The starting design is an antibody Fv modelled against a nucleotidyltransferase domain-containing protein from Pseudanabaena cinerea. Its heavy chain (HC) lies along the target's N-terminal helix, while its light chain (LC) covers a neighbouring strand and the C-terminal stretch. All structures and binding effects here are inferred by computation, and none has been measured.

Target sequence: MESKVLLQRIKEIVYEIEPTAQIFLYGSRARANARPDSDWDILILVDGVVNPSRRDRLRHQIYEIEWETGEVICSIIRSRQEWNTPRFQQTPFSKSIEKEAILL

Starting design: VH: EVQLVESGPALVKPTQTLTLTCSFSGFSLSAPLTGVSWIRQPPGKALEWLALIEVTPSRDYITYSSSLKTRLTISKDTSKSQVVLTMTNMDPVDTATYYCARSDIDVERMAIFIDLWGRGTLVTVSS VL: QPVLTQPPSASGTPGQRVTISCSGSSSDVFPYGASWYQQVPGTAPKLLIYGNNARPSGVPDRFSGSKSATSASLAISGLQSEDEADYYCAAVAGIYTRVWVFGGGTKLTVL

Predicted starting complex, target first:
């Protein structure tokens, strides 16, 4: 599946159940050094508490895309409030997102 | 052939609401990661971005210029291949050429850009 | 919020190389790359460069772009009389939004 088509599908599915989410592509696909078999690394920021039920509902929708396309999509779902704390903003992961992530 | 064409009134009076239509052909708003923006240019002055719409089957993603947000509404008419901008409470300082434009994303380059512009339509606000 | 600052004018003679700068108000103003637009008087803008240095099909290779920490640059080598136009840089403001910002534009005169 073409990259843009896949990313559009991810954007659509996530926004159906999390209409205020921010969705980012990161990792090798965002850095332009991906192999054809590289994973799709996705960060999803949502408002409020991320409990297991909420996370699992998003991951189920993403699993449906993986099933349809044969692609591997690695998702991280975080609370926007937690993301914006100094503790998280000081992490290497947060810093790499600031430098290389693509908002979808 | 891909194109966008702006249409609307050439003259509006102060306080009136402006409605502009962007009619496009050769592409679909549902194309992956495609957006349509409105940008204006007062005579002899710089380009100013106004609004963006990115369309999906479930919802539209809309972003407005922060300084003009309260006066702007952007929407789509998918059946007519159109994007519509409404701007309330027009003033002579809003006299400008208004452009609609298509934006695109190059994922491999991590780039977002405007790849196609309409020819523009001049709107004069005068009493 | 972000402001992109360009010199209001630039000039050169045919055959010369001219560089137009685009400076941001902070150190990382181009997370999605700078793009450059040429506007011949009386016409709509046209894409010249995107992603800091990429040329779309049909743009001559004498147009090039680059980026440093706080700024982007458009270079025109082998300057020609038809290059006389207004040039705008633009970018999306930050990684958390889809807000666009345009520079003030640079009027290029070919002497």
């Amino acid at each position: 599946m073409e990259s843009k088509v896949l990313l559009q599908r991810i954007k659509e599915i996530v926004y159906e159940i999390e209409p205020t989410a921010q969705i980012f592509l990161y990792g090798s696909r965002a850095r332009a050094n991906a192999r054809p078999d590289s994973d799709w690394d996705i960060l999803i920021l949502v408002d409020g508490v991320v409990n297991p039920s909420r996370r699992d509902r998003l991951r189920h929708q993403i699993y449906e895309i993986e099933w349809e396309t044969g692609e591997v999509i690695c998702s991280i779902i975080r609370s926007r409030q937690e993301w914006n704390t100094p503790r998280f903003q000081q992490t290497p992961f947060s810093k790499s997102i600031e430098k290389e992530a693509i908002l979808l | 052939e891909v194109q966008l064409v702006e249409s609307g009134p050439a003259l509006v009076k102060p306080t009136q609401t402006l409605t502009l239509t962007c009619s496009f052909s050769g592409f679909s708003l549902s194309a992956p990661l495609t957006g349509v923006s409105w940008i204006r240019q007062p005579p002899g002055k710089a380009l100013e971005w106004l609004a963006l719409i990115e369309v999906t089957p479930s919802r539209d993603y809309i972003t407005y210029s922060s300084s003009l947000k309260t006066r702007l509404t952007i929407s789509k008419d998918t059946s007519k291949s159109q994007v519509v901008l409404t701007m309330t409470n027009m003033d002579p300082v809003d006299t400008a050429t208004y452009y609609c434009a298509r934006s695109d994303i190059d994922v491999e380059r991590m780039a977002i850009f405007i790849d196609l512009w309409g020819r523009g339509t001049l709107v004069t606000v005068s009493s | 919020q972000p402001v992109l600052t360009q010199p209001p004018s630039a000039s050169g003679t045919p055959g010369q190389r001219v560089t137009i700068s685009c400076s941001g108000s902070s150190s990382d103003v181009f997370p999605y790359g700078a793009s450059w637009y040429q506007q011949v008087p009386g016409t709509a803008p046209k894409l010249l460069i995107y992603g800091n240095n990429a040329r779309p099909s049909g743009v001559p290779d004498r147009f090039s772009g680059s980026k440093s920490a706080t700024s982007a640059s458009l270079a025109i080598s082998g300057l020609q009389s038809e290059d006389e136009a207004d040039y705008y840089c633009a970018a999306v403001a930050g990684i958390y939004t889809r807000v666009w910002v345009f520079g003030g534009g640079t009027k290029l005169t070919v002497l």

Numbering runs sequentially along each chain, without an antibody numbering scheme. Binder residues are marked HC or LC, and unmarked residues belong to the target. Each variant is built on the baseline, the best design up to that point.

HC Leu33Met changes a CDR-H1 leucine that rests against Lys4 and Leu7 and hydrogen-bonds through its backbone to Gln8. Predicted affinity is diminished, so the baseline stands. Methionine keeps Lys4 and reaches Leu104 but loses Leu7 and the Gln8 bond. A branched side chain probably seats this loop on the helix better than a flexible one.

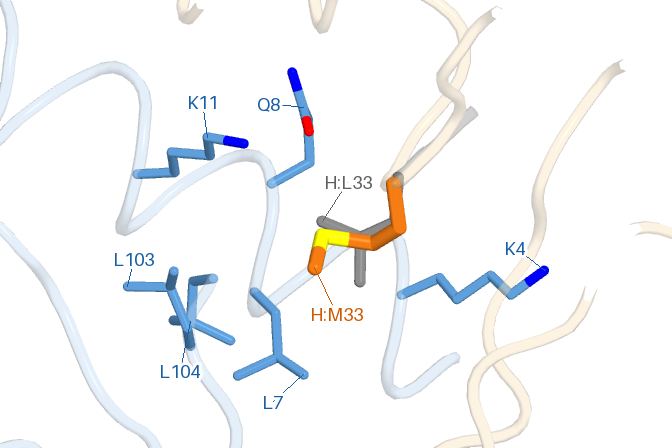
HC Leu33Met near Lys4, Leu7, Gln8 and Leu104, with the old side chain gray, the new one orange and target residues blue. These views use one predicted model apiece and draw its polar contacts as dashes; the text goes by what most predictions agree on, which may be fewer bonds.

HC Pro57Ala replaces a CDR-H2 proline lying against Glu12. Versus the baseline, it is predicted to bind better, and it is carried forward. Alanine only grazes Glu12, so direct contact does not explain the gain. Removing the proline ring may let the loop settle more comfortably.

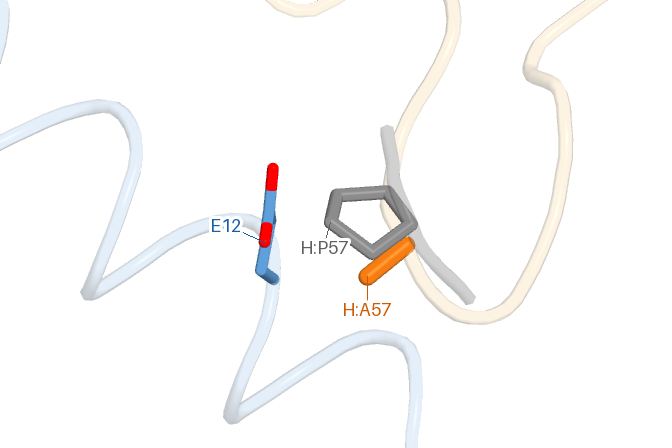
HC Pro57Ala beside Glu12.

LC Ile95Phe enlarges a CDR-L3 residue that touches Ile97 and Glu98. The computed outcome is essentially no change, and isoleucine stays. The ring adds Phe24 and Ala101, while LC Tyr32 loses its hydrogen bond to the Ala101 backbone. Gains and losses may cancel.

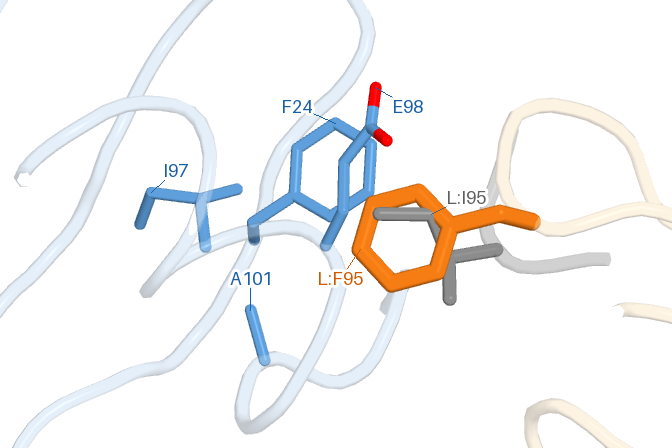
LC Ile95Phe with Phe24, Ile97, Glu98 and Ala101.

HC Leu33Arg/HC Glu108Tyr/LC Tyr96Ala alters the leucine on the helix, a CDR-H3 glutamate that brushes Ala32, and a CDR-L3 tyrosine. That tyrosine nestles against Phe24, Trp83 and Glu98, hydrogen-bonds to the latter two, and bonds through its backbone to Gln22. With these installed, the design is expected to be a far inferior binder and is dropped. No reliable placement emerges. Losing the leucine and tyrosine contacts is a plausible cause, but the mutations cannot be separated.

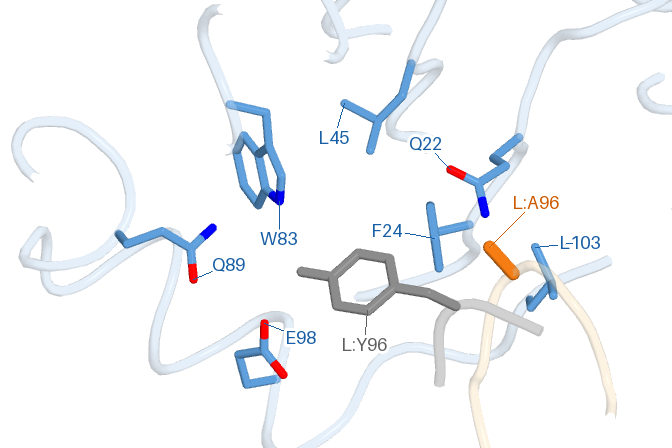
LC Tyr96Ala, laid onto the earlier design's pose, near Gln22, Phe24, Trp83 and Glu98.

HC Ala57Tyr puts a ring where alanine skims Glu12. The bottom line is that predicted binding is about the same, so alanine remains. Tyrosine leans on Glu12 and makes a backbone hydrogen bond to it, while HC Tyr61 loses Tyr15. Since small and large residues fare alike, the earlier gain probably came from removing proline.

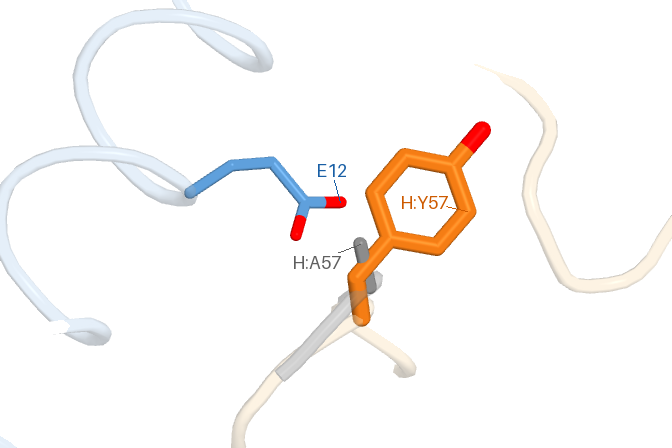
HC Ala57Tyr beside Glu12.

HC Thr56Ile changes a CDR-H2 threonine that touches Lys11 and Glu12. Following this mutation, modelled binding is essentially unaltered, and the baseline holds. Isoleucine keeps those contacts and adds Tyr15. Extra hydrocarbon seems to earn little on this largely charged part of the helix.

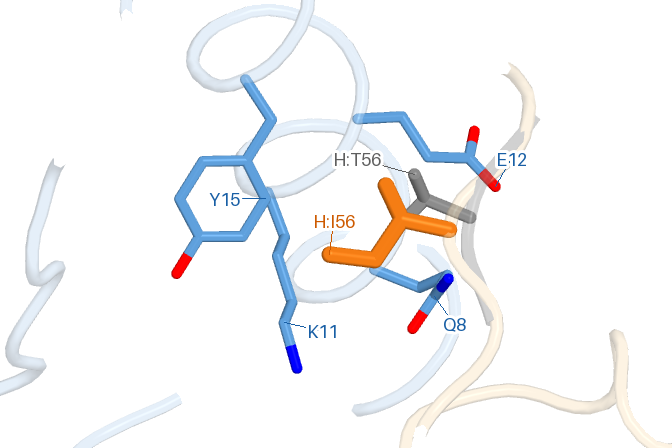
HC Thr56Ile with Gln8, Lys11, Glu12 and Tyr15.

HC Leu33Asp places an acid where leucine meets Lys4, Leu7 and Gln8. Predicted affinity falls below the baseline, and leucine is kept. Aspartate forms a salt bridge with Lys4 but, like methionine, gives up Leu7 and the Gln8 bond. The bridge from HC Glu54 to Lys11 also disappears. A new charge pair apparently cannot replace leucine's fit.

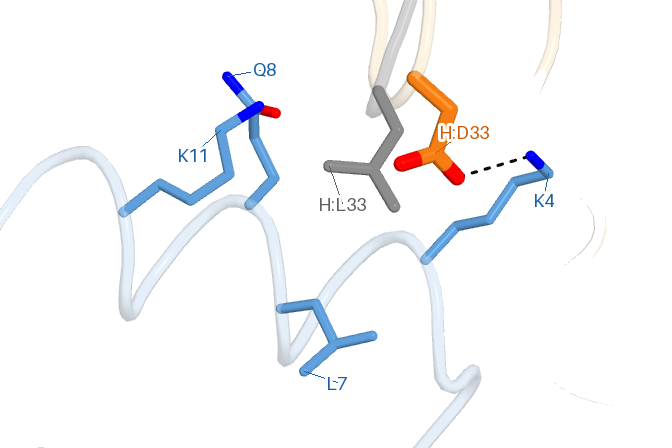
HC Leu33Asp with Lys4, Leu7, Gln8 and Lys11.

HC Pro32Val replaces the CDR-H1 proline resting on Lys4 and Val5. Against the baseline, it is predicted to bind far worse and is discarded. The binder adopts a different pose, with valine touching Lys4, Leu7, Gln8, Lys11 and Leu104. This proline may hold its loop in a shape that suits the helix, so a residue can gain contacts while the whole design suffers.

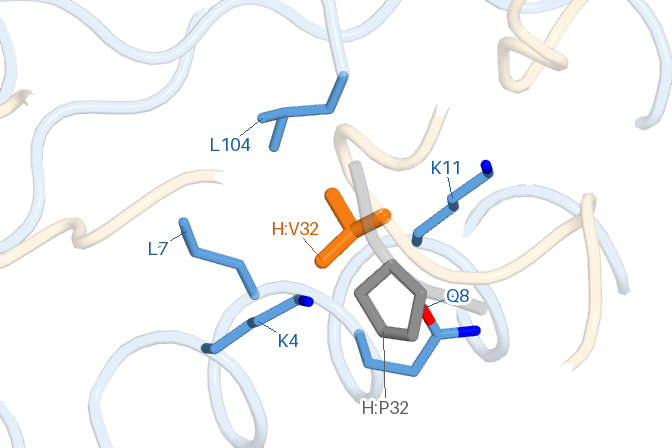
HC Pro32Val, with the old binder laid onto the new pose, near Lys4, Leu7, Gln8, Lys11 and Leu104.

HC Glu54Trp/HC Val107Glu/LC Thr97Trp changes the CDR-H2 salt-bridge partner of Lys11, a CDR-H3 valine against Leu7, and a CDR-L3 threonine that grazes Leu103. The computed outcome for target engagement is a large loss, and none is kept. The binder cannot be placed with confidence. A broken ion pair, a charge against leucine and added bulk could each contribute.

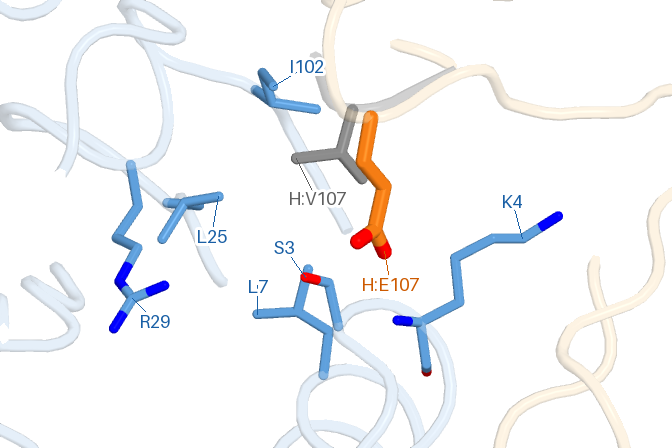
HC Val107Glu, laid onto the earlier design's pose, near Ser3, Lys4, Leu7 and Leu25.

HC Thr56Gly/HC Ser58Thr/HC Ile112Trp changes the threonine at Lys11 and Glu12, a CDR-H2 serine against Glu16, and a CDR-H3 isoleucine with no consistent target contact. With these installed, the design is expected to be a superior binder and becomes the baseline. HC Gly56 only brushes the helix, while HC Thr58 hydrogen-bonds to Glu16. HC Trp112 lies against Leu104 and bonds to the Leu103 backbone, as suits a large nonpolar ring bearing a hydrogen-bond donor. These contacts may help, but no single mutation can take the credit.

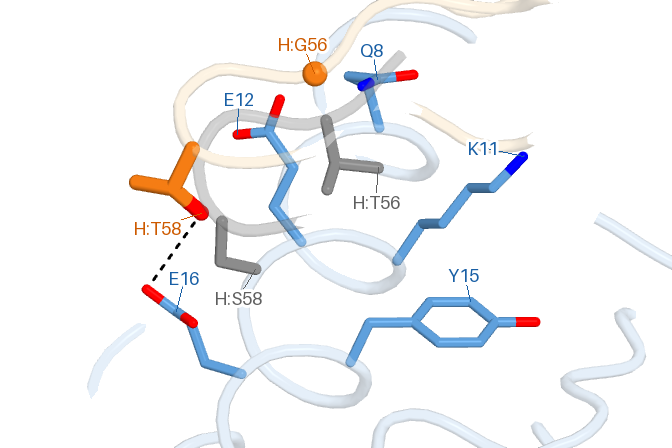
HC Thr56Gly/HC Ser58Thr with Gln8, Lys11, Glu12, Tyr15 and Glu16.

LC Tyr32Lys replaces a CDR-L1 tyrosine that touches Ile102 and hydrogen-bonds to the Leu103 backbone. The bottom line is improved predicted binding, and lysine joins the baseline. It lies along Glu100 and bonds to the backbones of Ala30 and Glu100, while HC Met110 trades Glu100 for Leu25 and Ala30. Both residues are helical, and a flexible, positively charged side chain probably suits their available carbonyl oxygens.

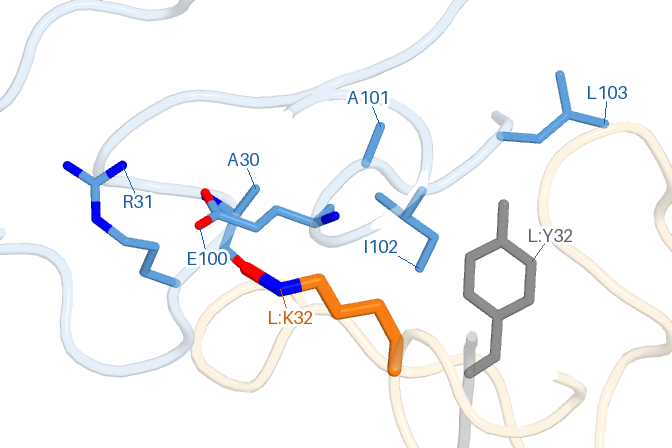
LC Tyr32Lys with Ala30, Glu100, Ile102 and Leu103.

HC Pro32Val/HC Arg59Lys/LC Pro31Leu alters the proline now touching Lys4, Val5 and Gln8, a CDR-H2 arginine against Tyr15, and a CDR-L1 proline that skims Lys99. Following these mutations, modelled binding is reduced, and the baseline stays. The pose shifts, HC Val32 takes over the helix contacts of HC Leu33, and HC Lys59 finds no stable partner. LC Leu31 still only skims Lys99. Valine is the likeliest cause, given its earlier result alone.

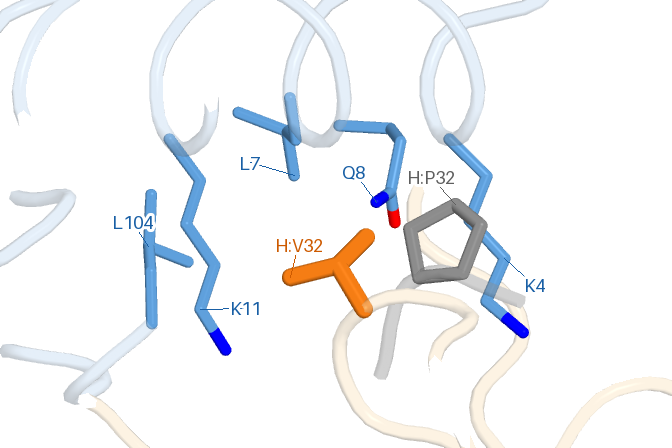
HC Pro32Val, with the old binder laid onto the new pose, among Lys4, Leu7, Gln8, Lys11 and Leu104.

HC Glu108Arg reverses the charge of the glutamate that brushes Ala32. Predicted affinity is about level with the baseline, which is retained. Arginine makes the same marginal contact, suggesting that charge matters little at this edge of the interface.

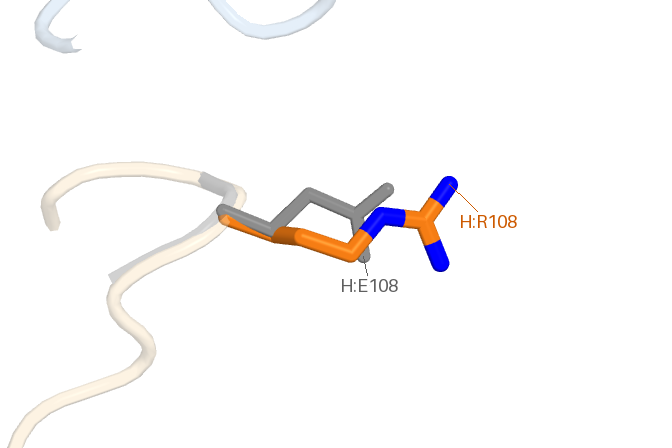
HC Glu108Arg, with no target residue close enough to be drawn.

LC Ile95Val shortens the isoleucine against Ile97 and Glu98. Versus the baseline, it is predicted to bind about equally well and is not adopted. Valine keeps Glu98 and exchanges Ile97 for Ala101. Together with the phenylalanine result, this suggests room for nonpolar side chains of varied size.

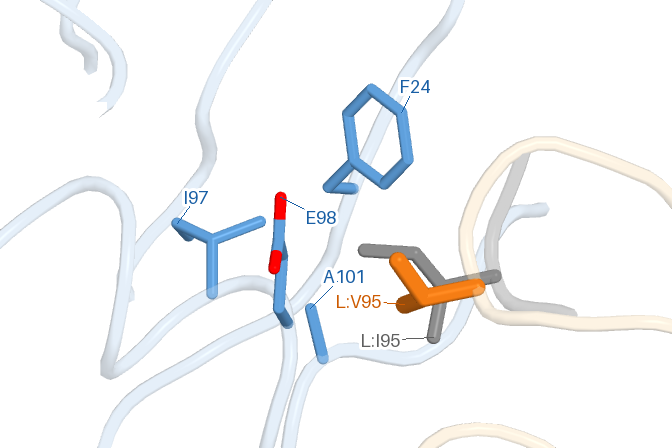
LC Ile95Val with Phe24, Ile97, Glu98 and Ala101.

HC Arg109Gln/LC Tyr96Val/LC Arg98Leu changes a CDR-H3 arginine grazing Ala32, the tyrosine held by Gln22, Phe24, Trp83 and Glu98, and a CDR-L3 arginine that touches Leu103 near the like-charged Lys11. The computed outcome is a loss, leaving the baseline in place. HC Gln109 has no lasting contact, LC Val96 touches only Gln22, and LC Leu98 keeps Leu103. Losing the tyrosine's network may outweigh any relief from repulsion, though neither effect is isolated.

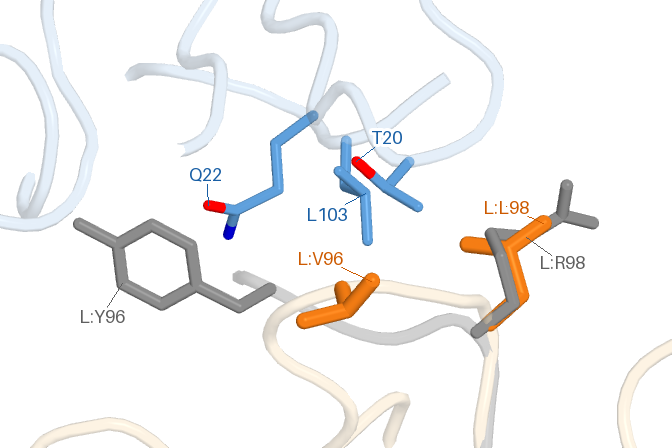
LC Tyr96Val/LC Arg98Leu, with the old binder laid onto the new pose, near Thr20, Gln22 and Leu103.

The best design overall carries HC Thr56Gly/HC Pro57Ala/HC Ser58Thr/HC Ile112Trp/LC Tyr32Lys. It is predicted to bind far better than the start, with a confidently modelled interface.

Final design: VH: EVQLVESGPALVKPTQTLTLTCSFSGFSLSAPLTGVSWIRQPPGKALEWLALIEVGATRDYITYSSSLKTRLTISKDTSKSQVVLTMTNMDPVDTATYYCARSDIDVERMAWFIDLWGRGTLVTVSS VL: QPVLTQPPSASGTPGQRVTISCSGSSSDVFPKGASWYQQVPGTAPKLLIYGNNARPSGVPDRFSGSKSATSASLAISGLQSEDEADYYCAAVAGIYTRVWVFGGGTKLTVL

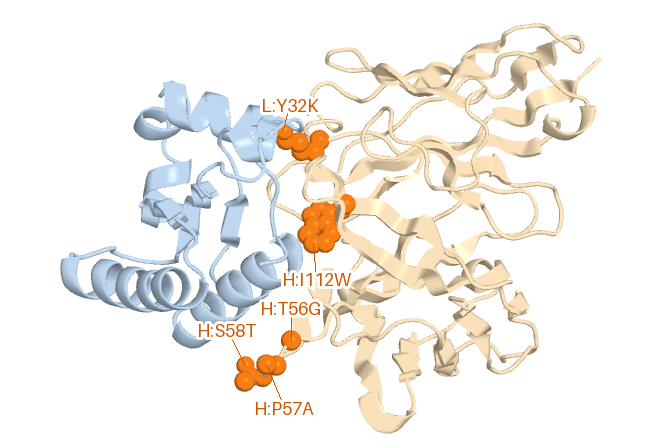
The whole final complex, with the target pale blue, the binder pale orange and side chains that differ from the start as orange spheres.

Along the target's N-terminal helix, the predictions favor rigid HC Pro32 and branched, nonpolar HC Leu33. The best design also keeps the acids HC Asp104 and HC Glu54 opposite Lys4 and Lys11, nonpolar HC Val107 against Leu7, and HC Arg59 and HC Tyr61 against Tyr15, though none was tested alone.

Toward the target's C-terminus, the predictions favor a long, positive donor at LC 32 for the backbones of Ala30 and Glu100. They probably also favor a hydrogen-bonding aromatic at LC 96, among Phe24, Trp83 and Glu98. HC Trp112 at Ile102 to Leu104 is supported only together with HC Gly56 and HC Thr58.

LC 95 tolerates several nonpolar sizes, and HC 108 accepts either charge. The predictions argue against proline at HC 57, valine at HC 32, methionine or aspartate at HC 33, and combinations that strip away LC Tyr96 or replace both HC Glu54 and HC Val107.